Mutating a minibinder against an archaeal DUF134 domain-containing protein

Target sequence: MRRRRRGRRGRLPIQPKIREEPETKKLVPEPIQDETVILLEAAEFEAMRLVDFEGMYQEEAGGQMGVSRGTIWRLLQSGRIKVIKSILEGRPLLLKSDE

Starting binder sequence: SDDDDDDDDDDDEEEKLENKLFNELYEELKPEFKEEFDKMDETIAKIIFRSVFTLAATQAKKNGDSYEKMRETFKEILKKAFGLSSSSS

Predicted structure:
Amino acid sequence: MRRRRRGRRGRLPIQPKIREEPETKKLVPEPIQDETVILLEAAEFEAMRLVDFEGMYQEEAGGQMGVSRGTIWRLLQSGRIKVIKSILEGRPLLLKSDE
Amino acid sequence: SDDDDDDDDDDDEEEKLENKLFNELYEELKPEFKEEFDKMDETIAKIIFRSVFTLAATQAKKNGDSYEKMRETFKEILKKAFGLSSSSS
Repeated sequence: MRRRRRGRRGRLPIQPKIREEPETKKLVPEPIQDETVILLEAAEFEAMRLVDFEGMYQEEAGGQMGVSRGTIWRLLQSGRIKVIKSILEGRPLLLKSDE
Repeated sequence: SDDDDDDDDDDDEEEKLENKLFNELYEELKPEFKEEFDKMDETIAKIIFRSVFTLAATQAKKNGDSYEKMRETFKEILKKAFGLSSSSS
């Protein structure tokens, strides 16, 4: 079952339990231009934490999250774009852990 | 001849190279943003650096920009990201 893109709509394993320690963090631009928050999904944040902060390669991060390397790549692209939007559009970014 | 080895190796080598480049720039530029960096969560700060790096690198690839131009773009967006005022008046 668990290959890289194994069906475009197929779900990887049910969400990893990444809400064992939900900390809500925000990226708040100065100044705030638009109060409408951008929601960073827990999976997007976790992928960025493993790859962008911890320095893991994408395949290794995929192993830890139970997803393919291609899924990690898409999560990184999506999450990084949201960070950029927060900066450029002046919108708060909410790093939502599942509660 | 060549075979499956090329595709897998190319992806790994590109990621390795990109990561190496980012880490070098991160360490080089981090001191310039130390005050802002120390005020926020280290995880968030590094994620910001990487997101901005990816934007600058993607634009440089698209435009055929030199490494030096990409580096300048990276620094400019970082200044905006951390709210650094560049005196231009």

All structures and changes in binding were computed, and none was confirmed by measurement.

Design 1. The starting binder, the first reference, was mutated Asp2 to Pro, Thr43 to Ile and Ser87 to Ile. Thr43, in its second helix, had rested on target Phe53, while the other two had no steady contact. These mutations were predicted to strengthen binding, and the design became the reference. Ile43 reached target Phe45, Arg49 and Phe53, though binder Ile44 left Phe45. Isoleucine plausibly suited this aromatic patch, but its share of the gain was not isolated.

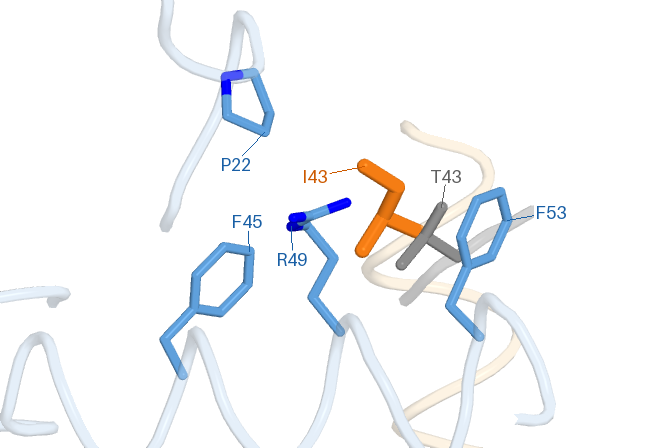
Thr43 to Ile beside target Phe45, Arg49 and Phe53, with the old side chain gray, the new one orange and target residues blue. Here and below, any dashes link polar atoms that lie close in one sampled model; the text goes by what most predictions agree on, which may be fewer bonds.

Design 2. The mutations were Asp3 to Glu, Gly83 to Lys and Leu84 to Phe, at positions with no steady hold on the target. The predicted outcome against the reference was a wash, and they were not kept. Phe84, in the binder's strand, only grazed target Glu30, and the other two touched nothing consistently, so the larger side chains apparently added little.

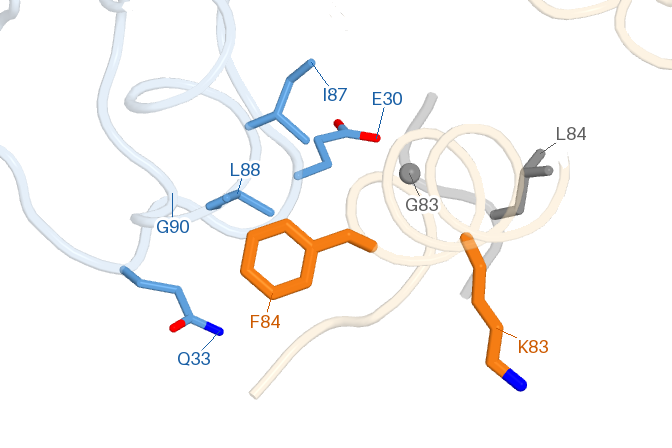
Leu84 to Phe and Gly83 to Lys near target Glu30 and Ile87, with the old binder overlaid on the new pose.

Design 3. Asp41 went to Glu, Ile43 to Leu, Ile47 to Val and Ala81 to Tyr. Asp41 had brushed target Thr24, Ile43 had covered the aromatic patch, Ile47 had sat on target Phe45 and Met48, and third-helix Ala81 on target Ile87. The modelled complex seemed more loosely bound, so the reference stayed. The packing partners persisted, and Glu41 even hydrogen-bonded to Thr24. The contacts did not explain the loss.

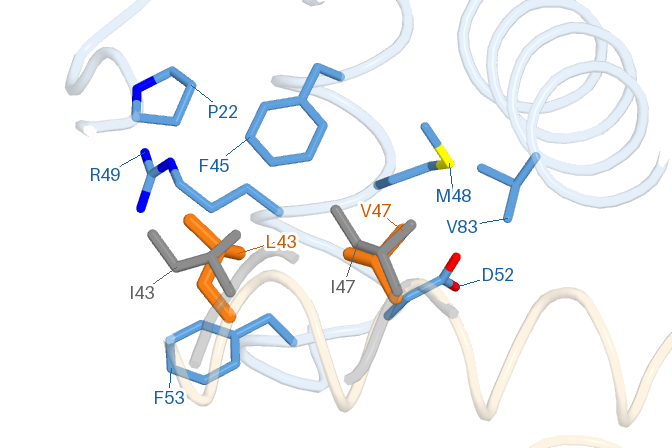
Ile43 to Leu and Ile47 to Val against target Phe45, Met48, Arg49 and Phe53.

Design 4. The mutations were Glu42 to Phe, Ile47 to Leu and Ala81 to Asp. The old residues had touched target Phe53, the Phe45 and Met48 pair, and Ile87, respectively. Predicted binding weakened sharply, and the design was dropped. Phe42 stayed on Phe53 and Leu47 added target Asp52, but Asp81 hardly reached Ile87. A carboxylate beside that hydrophobic residue may have been costly, as may the altered branching at position 47.

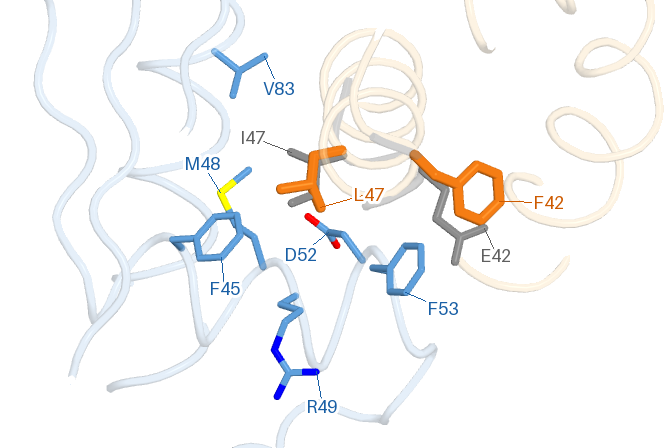
Ile47 to Leu and Glu42 to Phe near target Phe45, Met48, Asp52 and Phe53.

Design 5. Glu42 went to Ala, Ile43 to Met, Arg50 to Gln and Leu55 to Phe, all in the second helix. The first two had shared target Phe53, Arg50 had lain on target Asp52 near the like-charged Arg80, and Leu55 on target Ile84. The mutations were predicted to leave binding as it was and were not kept. Gln50 removed the charge repulsion and Phe55 added target Leu88, while Ala42 nearly left Phe53 and binder Ser51 lost Ile84. These effects perhaps cancelled.

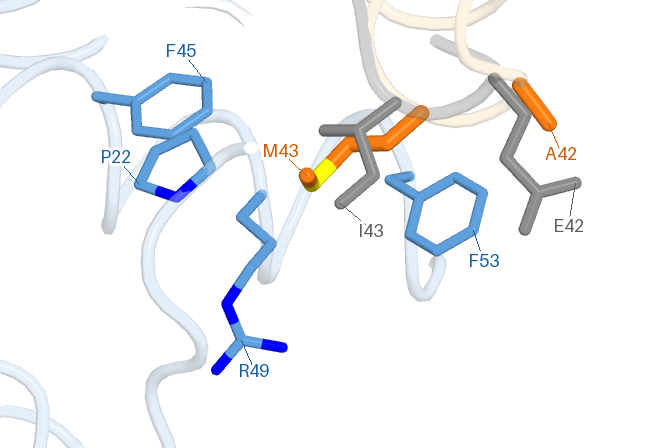
Ile43 to Met and Glu42 to Ala beside target Phe45, Arg49 and Phe53.

Design 6. The mutations were Glu15 to His, Lys16 to Gln and Lys46 to Ser. First-helix Glu15 had packed against target Tyr57 and Gln58, hydrogen-bonded to the Gln58 backbone and formed a salt bridge with Arg69. Lys16 had touched Tyr57, and Lys46 target Phe53. The computed outcome was a loss, leaving the reference in place. The binder shifted, and positions 15 and 16 disengaged. Ser46 still met Phe53, though probably with less surface than lysine offered.

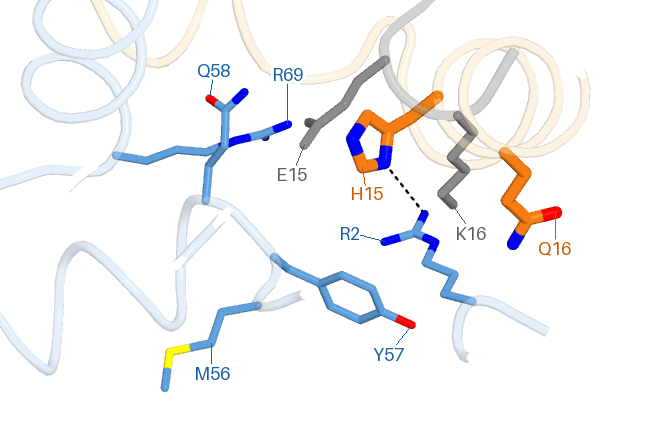
Glu15 to His and Lys16 to Gln near target Tyr57, Gln58 and Arg69.

Design 7. Glu15 went to Asp, Ile48 to Leu, Ser51 to Thr and Leu55 to Met. Besides the Glu15 contacts, Ile48 had touched target Leu27, Ser51 target Arg80, Val83 and Ile84, and Leu55 that same Ile84. The predicted complex seemed far more loosely bound and was discarded. In a shifted pose, Asp15 had no steady partner and Leu48 only skimmed target Val83 and Ile87. Thr51 and Met55 kept their neighbours, although threonine's extra methyl may have crowded the helices.

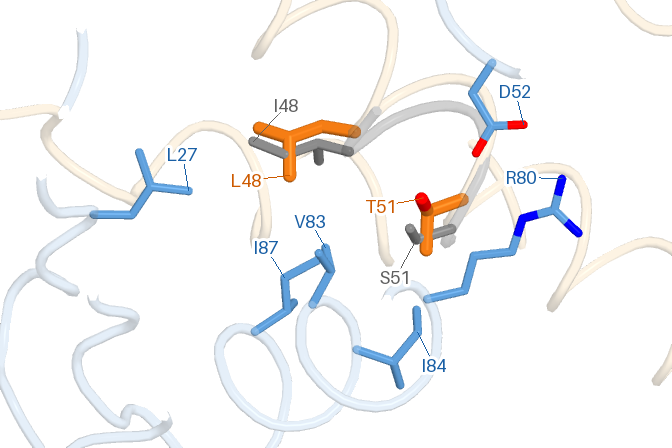
Ser51 to Thr and Ile48 to Leu among target Leu27, Arg80, Val83, Ile84 and Ile87.

Design 8. The mutations were Glu15 to Thr, Asp41 to Trp and Lys46 to Arg, at positions that had met the target around Gln58, lightly at Thr24, and at Phe53. Predicted binding weakened greatly, and the reference stood. The binder could not be placed reliably, so no contacts could be read. A bulky tryptophan in the loop before the second helix was one possible cause.

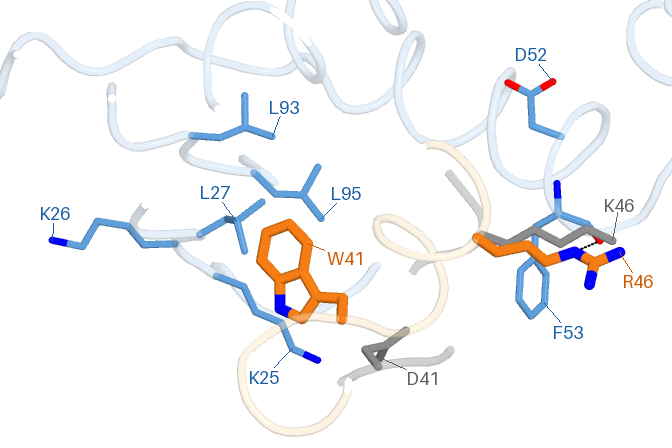
Asp41 to Trp and Lys46 to Arg, shown with target Lys25, Leu27 and Phe53.

Design 9. Ile43 went to Ser, Ile47 to Asp and Ala81 to Leu. The isoleucines had together covered target Phe45, Met48, Arg49 and Phe53, and Ala81 had touched target Ile87. The mutations were predicted to weaken binding severely and were rejected. No dependable arrangement emerged. Putting a hydroxyl and a charge on the hydrophobic face probably removed much of its drive to bind, and Leu81 may have been too large.

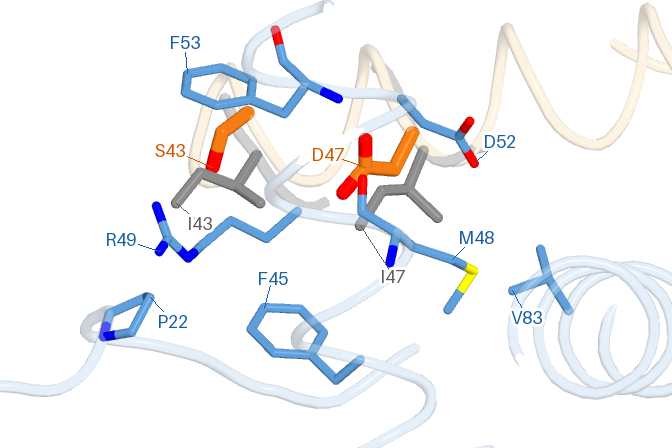
Ile47 to Asp and Ile43 to Ser, overlaid on the earlier design's pose near target Phe45, Met48 and Phe53.

Design 10. The mutations were Ile47 to Phe, Arg50 to Glu and Leu55 to Phe, at positions facing target Phe45 and Met48, Asp52 and Arg80, and Ile84, respectively. The predicted outcome was a large loss, and the reference was retained. The binder docked differently. Glu50 formed a salt bridge with Arg80 and Phe55 spread over target Ile81, Ile84 and Leu88, but Phe47 left Phe45 for Met48, Asp52 and Val83. The ring may not have fitted where isoleucine had.

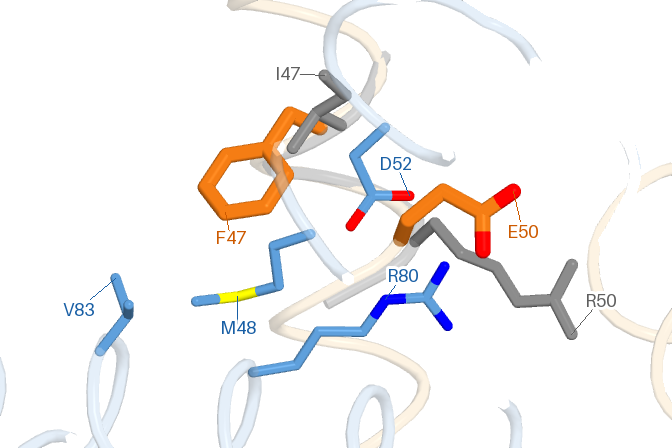
Ile47 to Phe and Arg50 to Glu near target Met48, Asp52, Arg80 and Val83, with the old binder overlaid on the new pose.

Design 11. Asp12 went to Glu, Lys46 to Phe, Ile47 to Val and Arg50 to Lys. Asp12 had formed a salt bridge with target Arg69, and the others had lined target Phe53, Phe45, Met48 and Asp52. The modelled complex seemed much more loosely bound and was set aside. Its geometry was too uncertain to interpret. Three mutations were chemically conservative, but changing neighbouring positions together may have spoiled the second helix's fit.

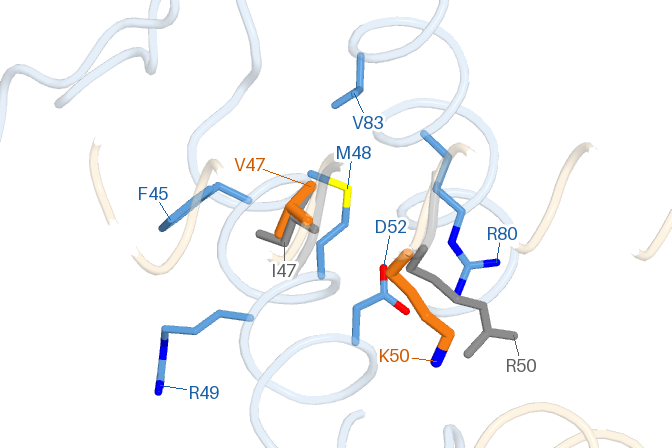
Ile47 to Val and Arg50 to Lys, shown with target Phe45, Met48, Asp52 and Arg80.

Design 12. The mutations were Glu15 to Phe, Ile47 to Leu, Arg50 to Ile and Ala81 to Gly. The old residues had met the target around Gln58, at Phe45 and Met48, at Asp52 and at Ile87. Predicted binding weakened, and none was kept. The binder moved, Phe15 disengaged and Gly81 scarcely reached Ile87, while Leu47 and Ile50 kept their packing partners. A new backbone hydrogen bond from binder Ser85 to target Val28 evidently did not compensate.

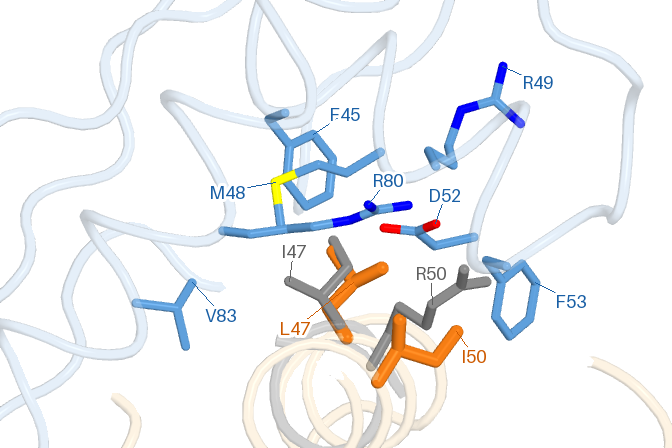
Ile47 to Leu and Arg50 to Ile against target Phe45, Met48 and Asp52.

Design 13. Glu15 went to Gln, Ser51 to Gln and Leu55 to Phe. Glu15 had bridged to target Arg69, Ser51 had nestled against target Arg80, Val83 and Ile84, and Leu55 against Ile84. The mutations were predicted to weaken binding and were abandoned. Gln51 traded Ile84 for a hydrogen bond to target Asp52, and Phe55 added target Leu88. Gln15 disengaged and binder Asp12 also lost Arg69. The longer side chain at 51 may have fitted less well.

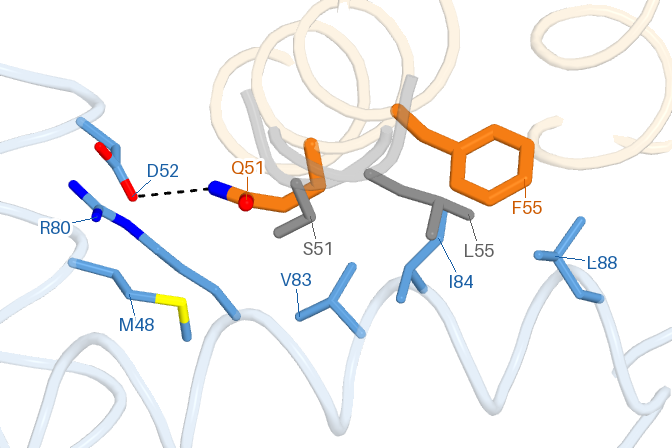
Ser51 to Gln and Leu55 to Phe near target Asp52, Arg80, Ile84 and Leu88.

Design 14. The mutations were Asp11 to Ala, Asp12 to Ala and Ile43 back to Thr. Asp11 had grazed target Arg69, Asp12 had paired with it, and Ile43 had covered the aromatic patch. The computed outcome was a wash, so the reference stayed. Both alanines only brushed Arg69, while Thr43 retained target Phe45, Arg49 and Phe53. The salt bridge thus seemed dispensable, and Ile43 looked doubtful as the sole source of the gain in design 1.

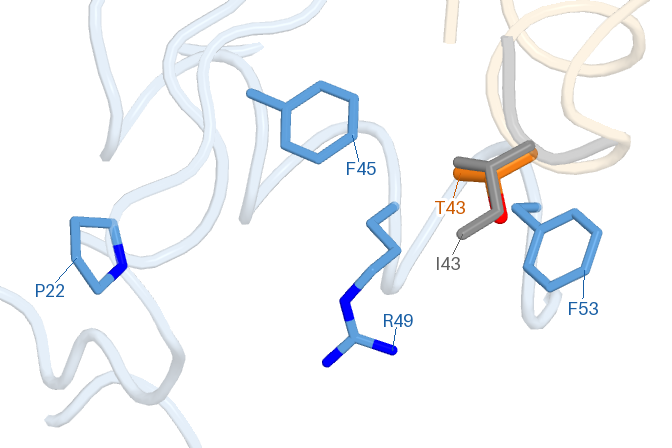
Ile43 to Thr beside target Phe45, Arg49 and Phe53.

Design 15. Gly83 went to Lys, Ser85 to Lys and Ser88 to Asn, in and around the binder's C-terminal strand. None had held a steady contact. The predicted complex seemed more tightly bound and became the reference. Lys83 and Lys85 made backbone hydrogen bonds with target Glu30 and Val28, Lys85 added a salt bridge to Glu30, and Asn88 hydrogen-bonded to target Thr24. Binder Ile44 replaced Ile48 on target Leu27. Strand pairing probably helped, although Lys83 had brought no gain in design 2.

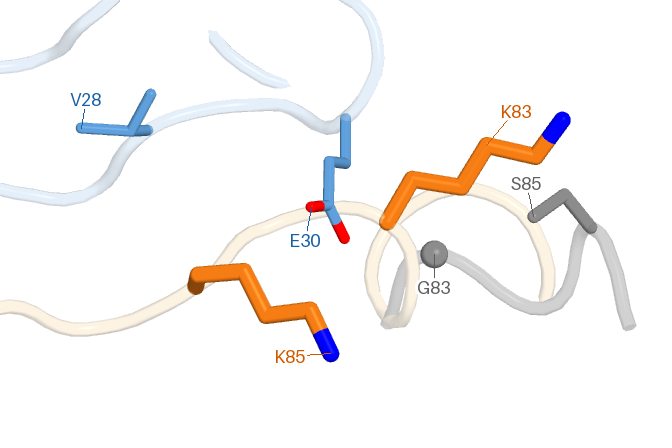
Ser85 to Lys and Gly83 to Lys along target Val28 and Glu30, with the old binder overlaid on the new pose.

Design 16. The mutations were Glu15 to Gly, Asp41 to Ser and Leu55 to Lys. Glu15 had engaged target Tyr57, Gln58 and Arg69, Asp41 had skimmed target Thr24, and Leu55 had touched target Ile84. Predicted binding held steady, and they were not adopted. Gly15 made no steady contact, and binder Asp12 and Lys16 lost theirs, while Ser41 and Lys55 behaved like their predecessors. The first helix therefore seemed expendable as an anchor, at least with the strand paired.

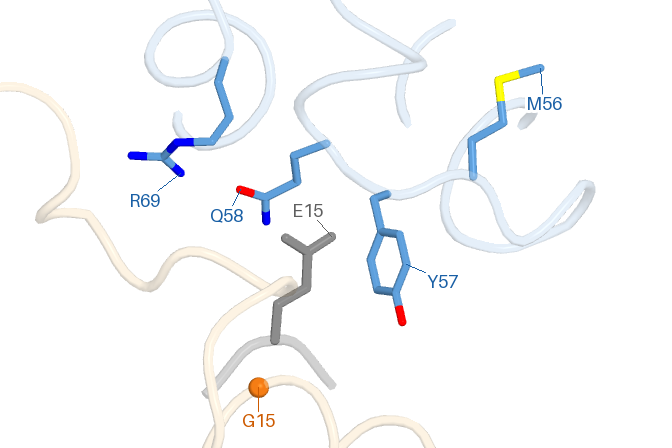
Glu15 to Gly near target Tyr57, Gln58 and Arg69.

Design 17. Asp41 went to Glu, Ile43 to Met and Ser51 to Asp, at positions lying lightly on target Thr24, on the aromatic patch, and on target Arg80, Val83 and Ile84. The mutations were predicted to leave binding unchanged, and the reference stood. Glu41 hydrogen-bonded to target Glu23 and Thr24, and Met43 added target Pro22. However, Glu41 and Asp51 sat near the like charges of target Glu23 and Asp52, and the salt bridges to Arg69 disappeared, perhaps offsetting those additions.

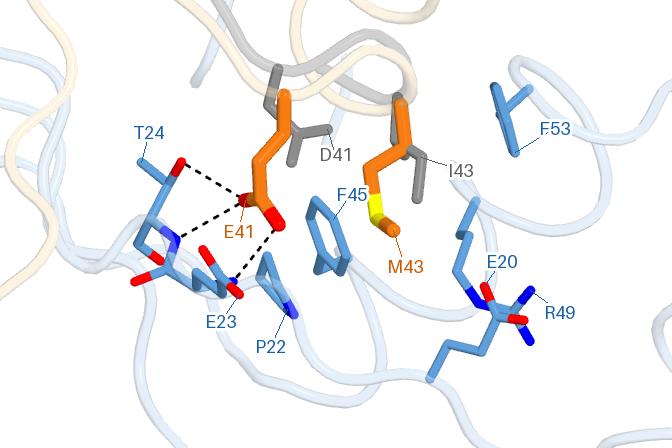
Ile43 to Met and Asp41 to Glu near target Pro22, Glu23, Thr24 and Phe45.

Design 18. The mutations were Asp3 to Glu, Asp7 to Asn, Phe37 to Ser and Thr54 to Asp. Only Thr54, in the second helix, had reached the target, faintly, at Arg80. The predicted outcome was a gain, making this the reference. Asp54 packed against Arg80 and formed a salt bridge with it, although Lys85 lost its bridge to target Glu30. The new charge pair was the likeliest contributor, though the other three mutations could have acted indirectly.

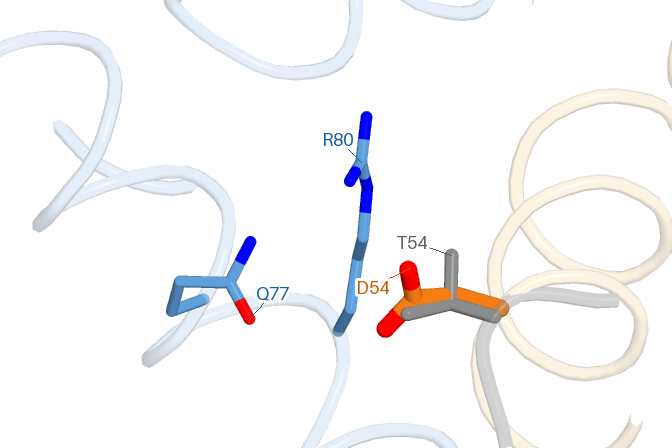
Thr54 to Asp beside target Gln77 and Arg80.

Design 19. Lys46 went to Val, Arg50 to Asp and Asn88 to Lys. Lys46 had touched target Phe53, Arg50 target Asp52 and Arg80, and Asn88 target Glu23 and Thr24. The modelled complex seemed more loosely bound and was not kept. Asp50 and Lys88 formed salt bridges with target Arg3 and Glu23, and Val46 stayed on Phe53. But the pose shifted, and the first helix lost contacts with target Tyr57 and Arg69. Placing Asp50 beside the like-charged Asp52 may have contributed.

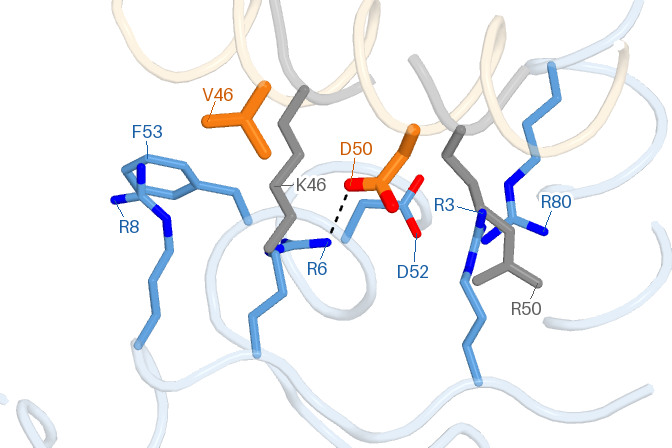
Arg50 to Asp and Lys46 to Val near target Arg3, Asp52 and Phe53.

Design 18 was the best overall, carrying the mutations of designs 1, 15 and 18. It was predicted to bind far better than the starting binder, with a confidently modelled interface.

Final binder sequence: SPEDDDNDDDDDEEEKLENKLFNELYEELKPEFKEESDKMDEIIAKIIFRSVFDLAATQAKKNGDSYEKMRETFKEILKKAFKLKSINS

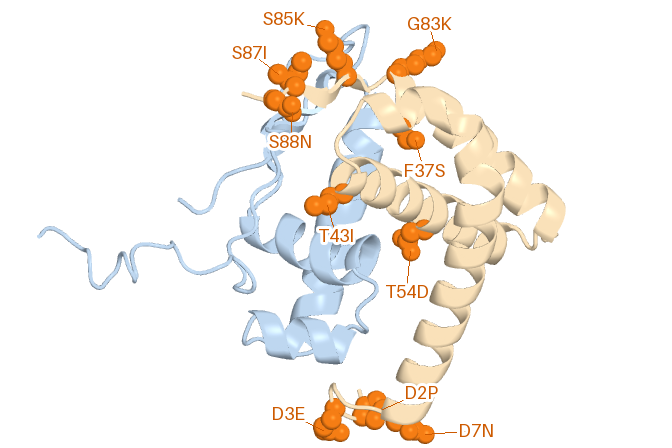
The final complex, with the target pale blue, the binder pale orange and side chains that differ from the start as orange spheres.

The predictions favored a binder with a largely hydrophobic second helix against target Phe45, Met48, Phe53 and Ile84. Every design replacing binder Ile47, Lys46 or Ala81 lost ground, though always alongside other mutations. Position 43 tolerated Ile, Met or Thr, and small Ser51 suited the space beside target Val83. Target Arg80 appeared best met by an acid at binder position 54.

They also favored pairing binder Lys83, Lys85 and Ile87 with the backbone of the target strand between Lys25 and Glu30, with hydrophobic Leu84 on target Leu27 and Pro29, and polar Asn88 at target Thr24. Acids at binder positions 12 and 15 complemented target Arg69 but were not indispensable. The changes to avoid, judging from these combined mutations, were charge or altered shape at 47, charge or bulk at 81, and an acid at 50, where new salt bridges came with displaced poses and weaker predicted binding.